Shaping a minibinder against a formyl transferase domain

Our target was a formyl transferase N-terminal domain-containing protein from Bacteroidota, possibly just one domain of it. The site lay on its loops, where acidic and basic side chains sat among hydrophobic ones and exposed backbone.

The target sequence was: MKIQLITSSEDSWIIPYGKKLMDDLQSKGHDCSYLINDDKVEKGDVLVFLSYEKIFADLSLNKHNLVIHESDLPKGRGMSPLTWQVLEGINDIPVTLLEASEKVDAGKIYNQLWIHLEGHELIAEIKQKQGEATIELVTWFVDNYPASASGKEQSGEPTYYKRRNRQHSRLDVNKTILEQFNLLRVCDNQRYPAFFELGGHTYTIKIEKNN

The starting minibinder, 94 residues long, was: GVWAELAAKVTRPDGTIAPAYIYLVDMEDEPLQVTVTVAPYPDEEGKKQIFEIEVSDEDATDAELVQAAADYLAALGYELELDEDELPPEAALN

Folding the sequences together gives this model.
Amino acid sequence: MKIQLITSSEDSWIIPYGKKLMDDLQSKGHDCSYLINDDKVEKGDVLVFLSYEKIFADLSLNKHNLVIHESDLPKGRGMSPLTWQVLEGINDIPVTLLEASEKVDAGKIYNQLWIHLEGHELIAEIKQKQGEATIELVTWFVDNYPASASGKEQSGEPTYYKRRNRQHSRLDVNKTILEQFNLLRVCDNQRYPAFFELGGHTYTIKIEKNN
Amino acid sequence: GVWAELAAKVTRPDGTIAPAYIYLVDMEDEPLQVTVTVAPYPDEEGKKQIFEIEVSDEDATDAELVQAAADYLAALGYELELDEDELPPEAALN
Repeated sequence: MKIQLITSSEDSWIIPYGKKLMDDLQSKGHDCSYLINDDKVEKGDVLVFLSYEKIFADLSLNKHNLVIHESDLPKGRGMSPLTWQVLEGINDIPVTLLEASEKVDAGKIYNQLWIHLEGHELIAEIKQKQGEATIELVTWFVDNYPASASGKEQSGEPTYYKRRNRQHSRLDVNKTILEQFNLLRVCDNQRYPAFFELGGHTYTIKIEKNN
Repeated sequence: GVWAELAAKVTRPDGTIAPAYIYLVDMEDEPLQVTVTVAPYPDEEGKKQIFEIEVSDEDATDAELVQAAADYLAALGYELELDEDELPPEAALN
């Protein structure tokens, strides 16, 4: 098959996983390429959006346009579904493979698998499980094509997660570390660290798991 | 990524009306963006028109973002309107 992977940012955490997926699909005899910070997509069989944060102009170029979304759709449409679920105290998180559509997160569902967290994982460990689930879902779709493309339309009432901004990483100085641990788990020490304000000053916190 | 989408329509400068969508987009390390997609003309296939509007105010409300897109398109001769059944993003959060 002619398969194109696309990521919108050259700094994305998913790139090592996308490259592994590309190598795996190539080793199986597929024509697979990876567009990073580049939207020159060609006609083909499958286009896979990997952490692609832009609106794509022409979904007719490929027979299937795949998105990975970390919720039990139609529940949890919108931005950062995995982060919101961890903040809610959820440790068993579904990862859904679906068709891209004009209505975001509303397309046909092809498959789902589950990430199982123990509750101690920090963002790097969570992203590793997310990346591995992504590889597994896309590999399954390609290996089982055309039967994998049957899918099911979404049914039921959707729910939506709100946008997270920089203020959502604010710690409350009057709450315990335990009460706020799930927030610390989803903060990124470099890109959006946890922070708190005290005495007219802003302090950032970096968290590391010490084995 | 996209946190909201709203069904809409545009009246093009030539007076034709087309279905549209408004997307509210937050990309890491970049300003907030509003993306408006407009369906192609009936005789054209595949490629929709896309307008990308950057909004420097990181604290802009959803309504302010929609208004920024409407103002941008108006300057280009388009009239952008939310569908009548579409609630304002702030109202839909209740």

The binder met the site with four strands and their loops. The strands reached target Ile55, Ala57 and Glu102 to Val104, as well as Met79 and Arg163, while an acidic loop faced target Arg191. Every structure and binding effect here, however plausible, was computed and not measured. Each design was made from, and compared with, the best one so far, which I'll call the template.

After T35E, in the third strand, the predicted affinity for the target was lower. Binder Thr35 had rested against target Ile55, and with glutamate there, no reliable pose emerged. A charged group may have been a poor neighbour for that hydrophobic side chain, but there were no trustworthy contacts to check this against.

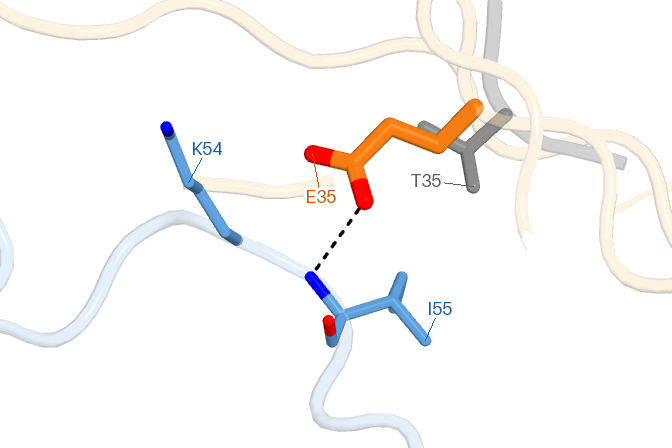
T35E near target Lys54 and Ile55, with the old side chain in gray, the new one in orange and target residues in blue. The close-ups each come from a single predicted structure, whose polar contacts are dashed; the text goes by what most predictions agree on, which may be fewer bonds.

Predicted affinity after E5H/Y23I, in the first and second strands, was greatly reduced. Binder Glu5 had formed a salt bridge with target Lys103 and a hydrogen bond to the Val104 backbone. Binder Tyr23 had lain against target Ile55 and Val104 while hydrogen bonding to the Glu102 backbone, which an isoleucine side chain cannot do. The new pose was uncertain, and the blame could not be divided between the mutations.

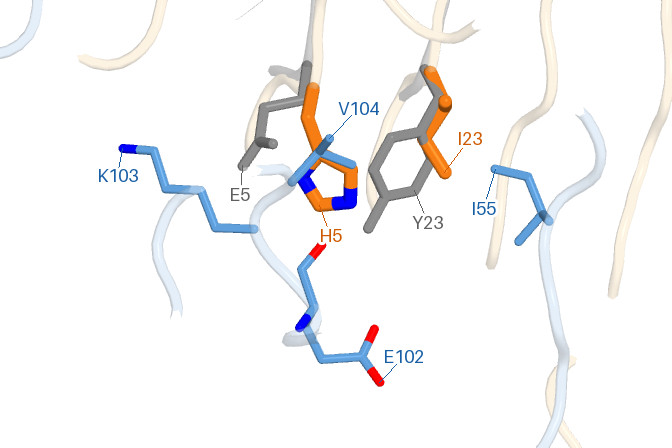
E5H/Y23I with target Ile55, Glu102, Lys103 and Val104.

Once I50Y was made in the fourth strand, the binder was expected to grip the target about as tightly as the template did. The tyrosine kept the isoleucine's contact with target Ala57 and added a hydrogen bond to its backbone. Meanwhile, binder Tyr21 lost touch with target Glu102, so gain and loss may have cancelled. Ile50 stayed.

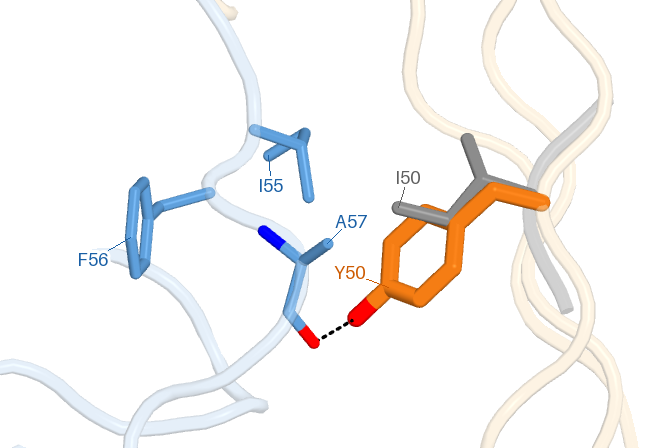
I50Y beside target Ile55, Phe56 and Ala57.

For E5K/M27F, the predicted outcome was essentially no change in affinity. Binder Lys5 gave up the glutamate's contacts with target Lys103 and Val104 and paired with Glu102. In the loop after the second strand, Phe27 touched target Glu53 as well as Lys54, the methionine's old partner. The pose shifted: binder Ala60 gained a backbone hydrogen bond to target Arg163, but binder Tyr21 and Tyr23 lost their hold on Glu102, and Tyr23 left Val104. This looked like an even trade, and neither mutation was kept.

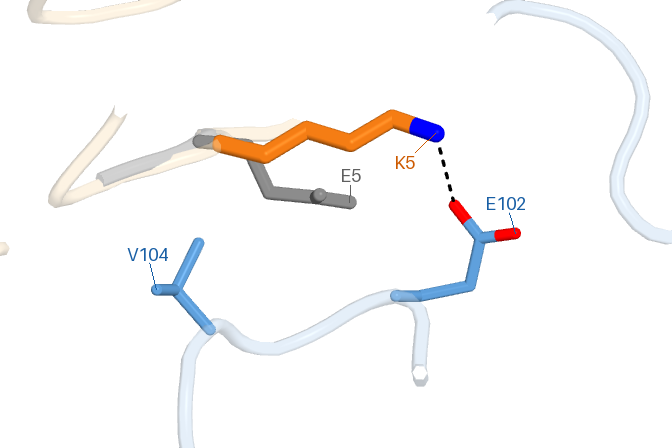
E5K with target Glu102 and Val104, the old binder laid onto the new pose.

As for K48R, in the loop before the fourth strand, this design was modelled to bind the target more tightly. The lysine had touched target Ala57 and formed a salt bridge with Glu102. Arginine kept that bridge, packed against Glu102 and hydrogen bonded to the Phe56 backbone, while its own backbone bonded to that of Ala57. Binder Lys47 also reached target Asp58, although binder Met27 left Lys54. Arginine's broad guanidinium group can serve several acceptors at once, which probably suited this mix of carboxylate and exposed backbone. K48R entered the template.

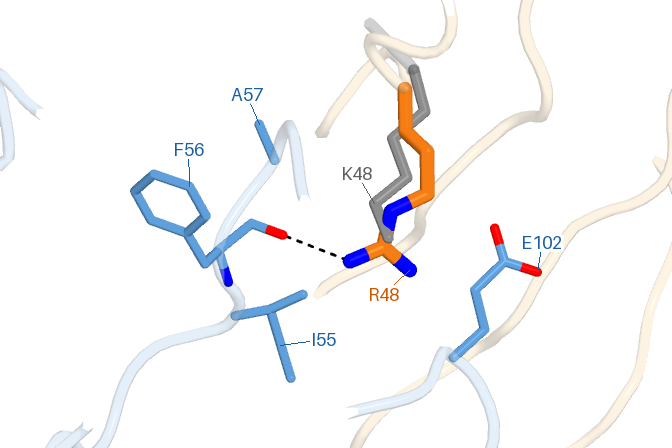
K48R among target Ile55, Phe56, Ala57 and Glu102.

After E5S, the computed affinity was much higher. In the template, binder Glu5 touched target Lys103 and Val104 but no longer made its salt bridge. Serine preserved the packing on Val104 and the hydrogen bond to its backbone, and binder Tyr21 gained contact with Lys103. Perhaps a short side chain made the same bond with less crowding and less flexibility to give up, though the contacts alone hardly explained so large a gain. E5S was carried forward.

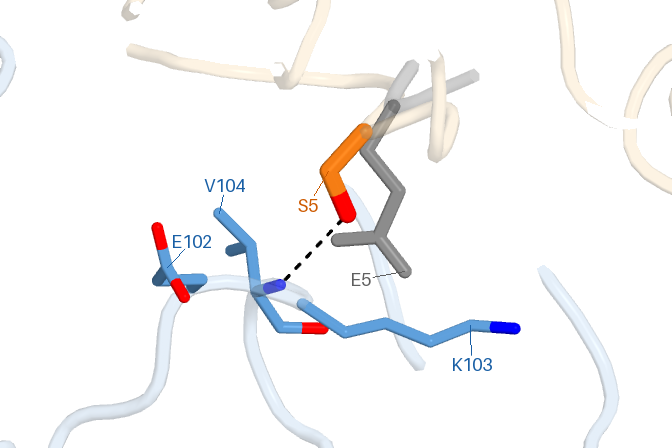
E5S facing target Glu102, Lys103 and Val104.

Modelled affinity after S5D was about unchanged. Aspartate retained the serine's interactions with target Val104 and added packing and a salt bridge with Lys103, while binder Met27 regained target Lys54. An exposed salt bridge often barely repays the cost of shedding water. Taken with the previous design, this suggested that shortness mattered more than charge at position 5. The template kept serine.

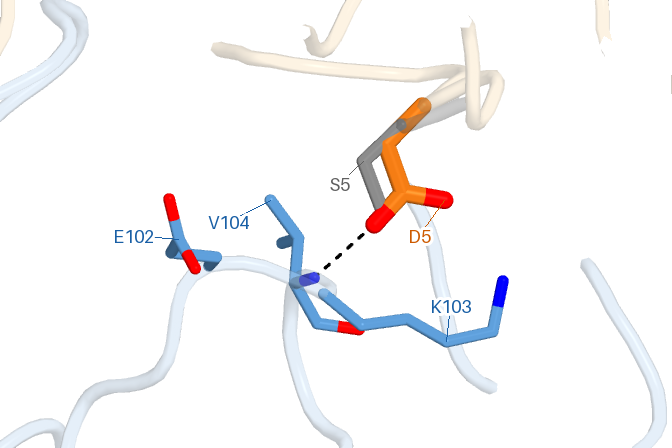
S5D facing target Glu102, Lys103 and Val104.

With Y21W/M27P in place, the binder was predicted to hold the target more tightly than the template did. On the second strand, Trp21 lay against target Glu102 and Lys103, as the tyrosine had. Pro27 only grazed target Glu53, which the methionine had packed against, but neighbouring binder Glu28 gained a backbone hydrogen bond to Glu53, despite bringing like charges close. The larger ring may have covered its partners better, or proline may have steadied the loop. Neither was tested alone, and both joined the template.

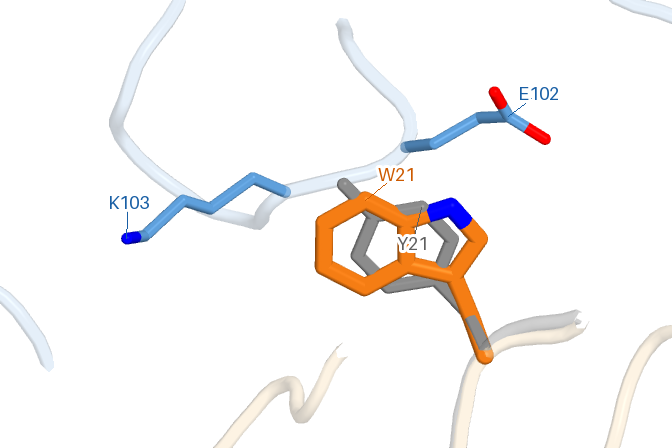
Y21W against target Glu102 and Lys103.

For R48K, the predicted result was a loss of affinity. Lysine still packed and paired with target Glu102, but the hydrogen bonds to the Phe56 and Ala57 backbone disappeared, as did binder Lys47's contacts with Ala57 and Asp58. A new hydrogen bond from binder Trp21 to Glu102 and a contact from binder Ala91 to target Lys162 did not compensate. The reversal supported the idea that arginine offered more than its charge, and Arg48 remained.

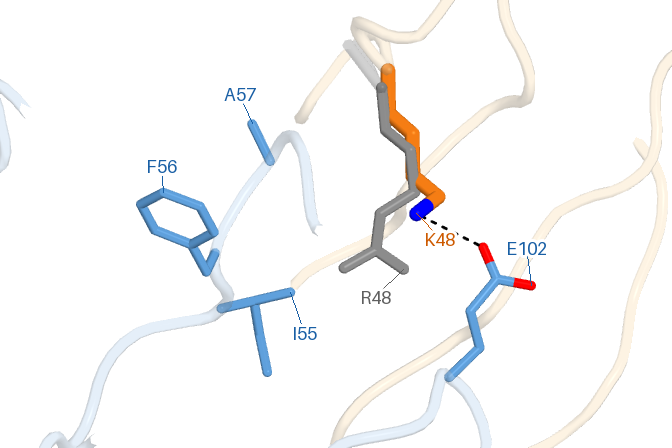
R48K among target Ile55, Phe56, Ala57 and Glu102.

Turning to T35I, the design was expected to bind more loosely. Isoleucine packed against target Ile55 just as threonine had, so the contacts did not explain the drop. Both glutamate and isoleucine are larger than threonine, and one reading was that the spot had little spare room, whatever the polarity. Thr35 stayed.

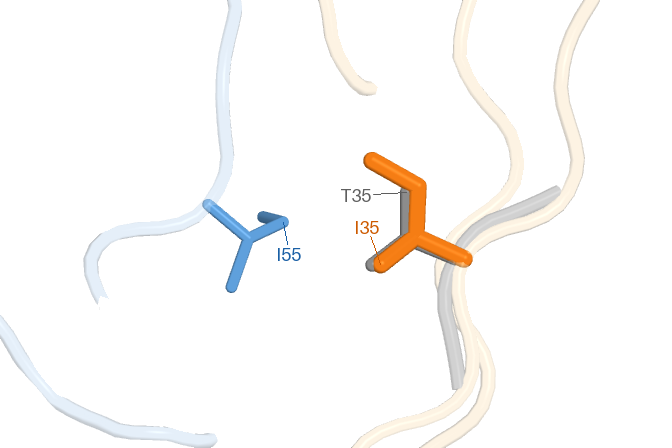
T35I next to target Ile55.

After G1W/R48K, the predicted affinity was far lower. At the start of the first strand, Trp1 kept the glycine's backbone hydrogen bond to target Glu53 and spread across target Gly78, Met79, Ser80 and Pro81. Binder Lys48 kept only the salt bridge with target Glu102, and binder Lys47 lost Asp58. Since R48K alone had cost less, the tryptophan probably added a penalty despite its new contacts, perhaps by crowding that target loop. The pair was dropped.

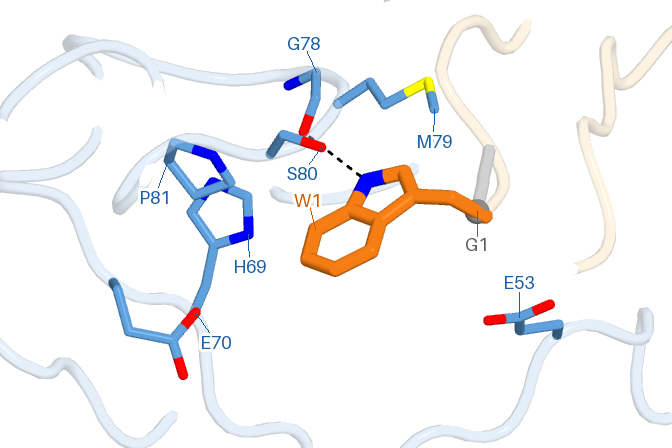
G1W with target Glu53, His69, Glu70 and the stretch from Gly78 to Pro81.

Computed affinity after L32Y/V34I was reduced. Binder Leu32, in the loop before the third strand, had packed against target Arg163, and tyrosine added a hydrogen bond to it. But Arg163 lost its salt bridge with binder Asp26 and exchanged a backbone hydrogen bond from binder Glu58 for one from Ala60. Position 34, on the strand itself, made no lasting target contact with either side chain. The template stood.

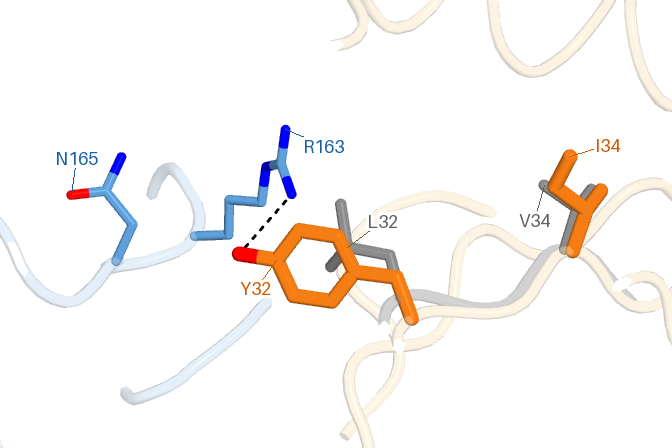
L32Y/V34I near target Arg163 and Asn165.

Once L32Y/A92R was made, the binder was predicted to grip more loosely than the template. Position 92, in the second helix, had no persistent target contact before or after. Tyr32 again hydrogen bonded to target Arg163, which again lost binder Asp26 and Glu58, this time gaining binder Ala60 and a salt bridge with Asp62. The repetition suggested that tyrosine disturbed a favourable arrangement around the arginine, although L32Y was never tried alone. Neither mutation was kept.

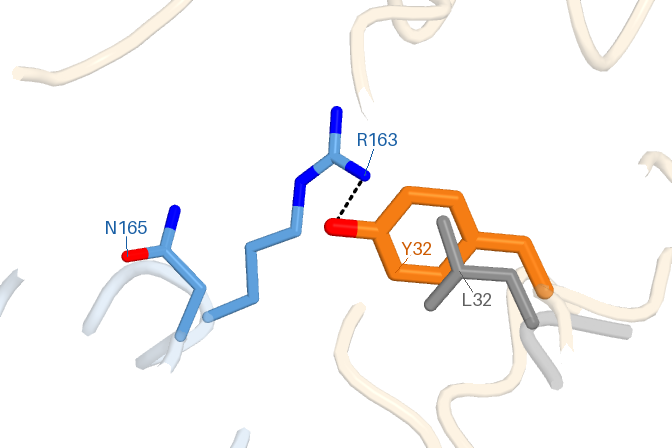
L32Y near target Arg163 and Asn165.

For W3Y/W21M, the modelled outcome was a loss of affinity. On the first strand, Tyr3 touched target Met79 and Arg163, as tryptophan had. Met21 kept target Glu102 but lost Lys103, which formed a salt bridge with binder Glu86. Broad aromatic faces suit the long side chains of methionine, arginine and lysine, so shrinking either one could have been costly. Both tryptophans stayed.

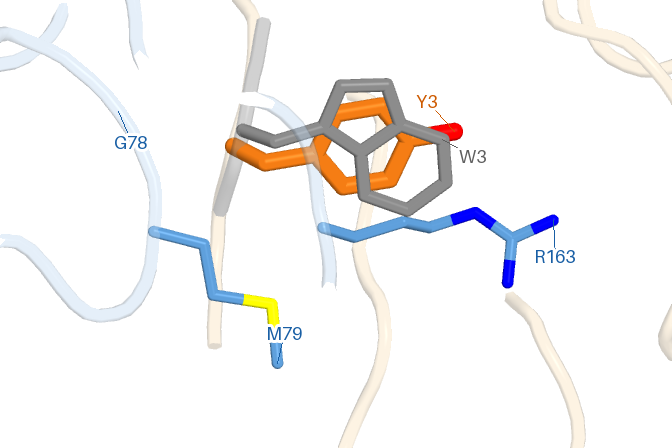
W3Y beside target Gly78, Met79 and Arg163.

In the case of E28F/R48E, the design was predicted to bind far more loosely. Phe28 found target Met79 and Tyr192, but gave up the glutamate's salt bridge with Arg191 and its backbone hydrogen bond to Glu53. Glu48 lost the arginine's interactions and placed a negative charge near target Glu102. Binder Gly1 and Lys47 also lost their contacts. Either mutation could have hurt, since each removed a complementary charge, and both were discarded.

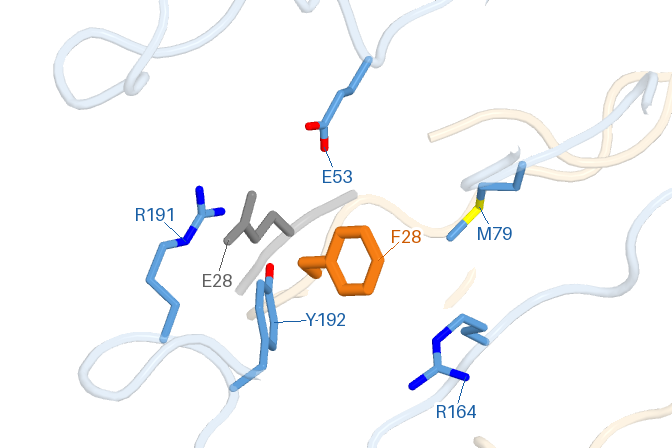
E28F among target Glu53, Met79, Arg164, Arg191 and Tyr192.

After Y23V, the expected affinity was much lower. Valine still touched target Ile55 and Val104, but neither packed against Glu102 nor bonded to its backbone. Elsewhere, binder Asp26 lost its salt bridge with target Arg163, and binder Lys47 left Ala57. Hydrophobic contact alone apparently could not replace the tyrosine's reach and hydroxyl, which also fitted the earlier result with E5H/Y23I. Tyr23 was retained.

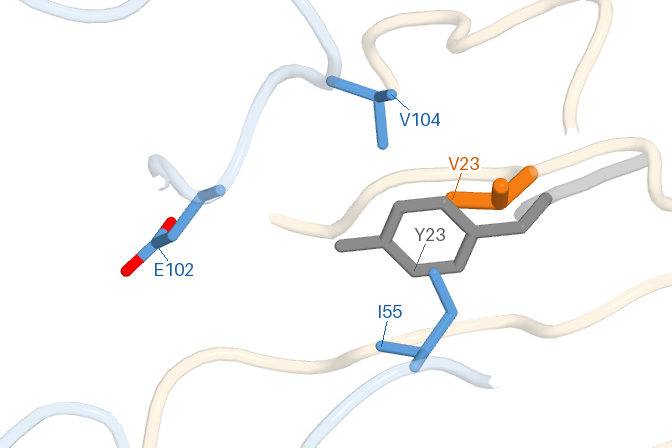
Y23V with target Ile55, Glu102 and Val104.

The best design overall was therefore E5S/Y21W/M27P/K48R. It was predicted to bind far better than the starting binder, and its modelled interface was a confident one.

Its sequence was: GVWASLAAKVTRPDGTIAPAWIYLVDPEDEPLQVTVTVAPYPDEEGKRQIFEIEVSDEDATDAELVQAAADYLAALGYELELDEDELPPEAALN

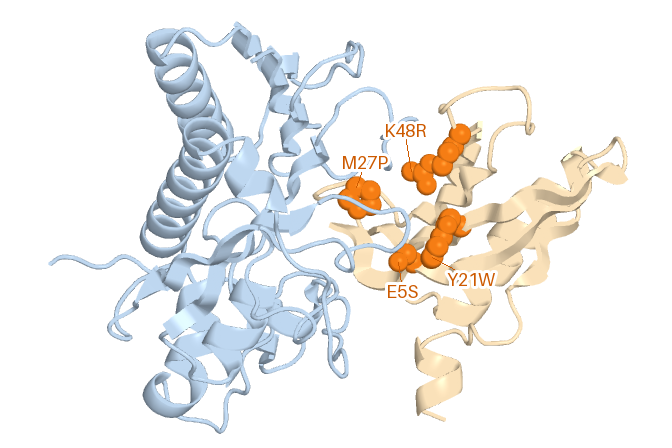
The final complex, with the target in pale blue, the binder in pale orange and side chains that differ from the start as orange spheres.

So what did this target want? The predictions favored side chains that could hydrogen bond to its exposed loop backbone. That meant arginine at binder position 48, bridging target Phe56, Ala57 and Glu102, tyrosine at 23, reaching Glu102 across Ile55 and Val104, and a short serine or aspartate at 5, against Val104. With less certainty, because those mutations came in pairs, they favored tryptophans at 3 and 21 and proline at 27. The best design also had binder Asp26 and Leu32 on target Arg163, and binder Glu28 and Asp29 on Arg191. Threonine was preferred at 35, while 50 accepted isoleucine or tyrosine.

The predictions argued against lysine or glutamate at 48, aliphatic replacements at 23 and larger residues at 35, and more tentatively against tryptophan at 1, tyrosine at 32 and giving up the acid at 28. Extra contacts were no guarantee of better predicted binding, especially when established ones were lost along the way.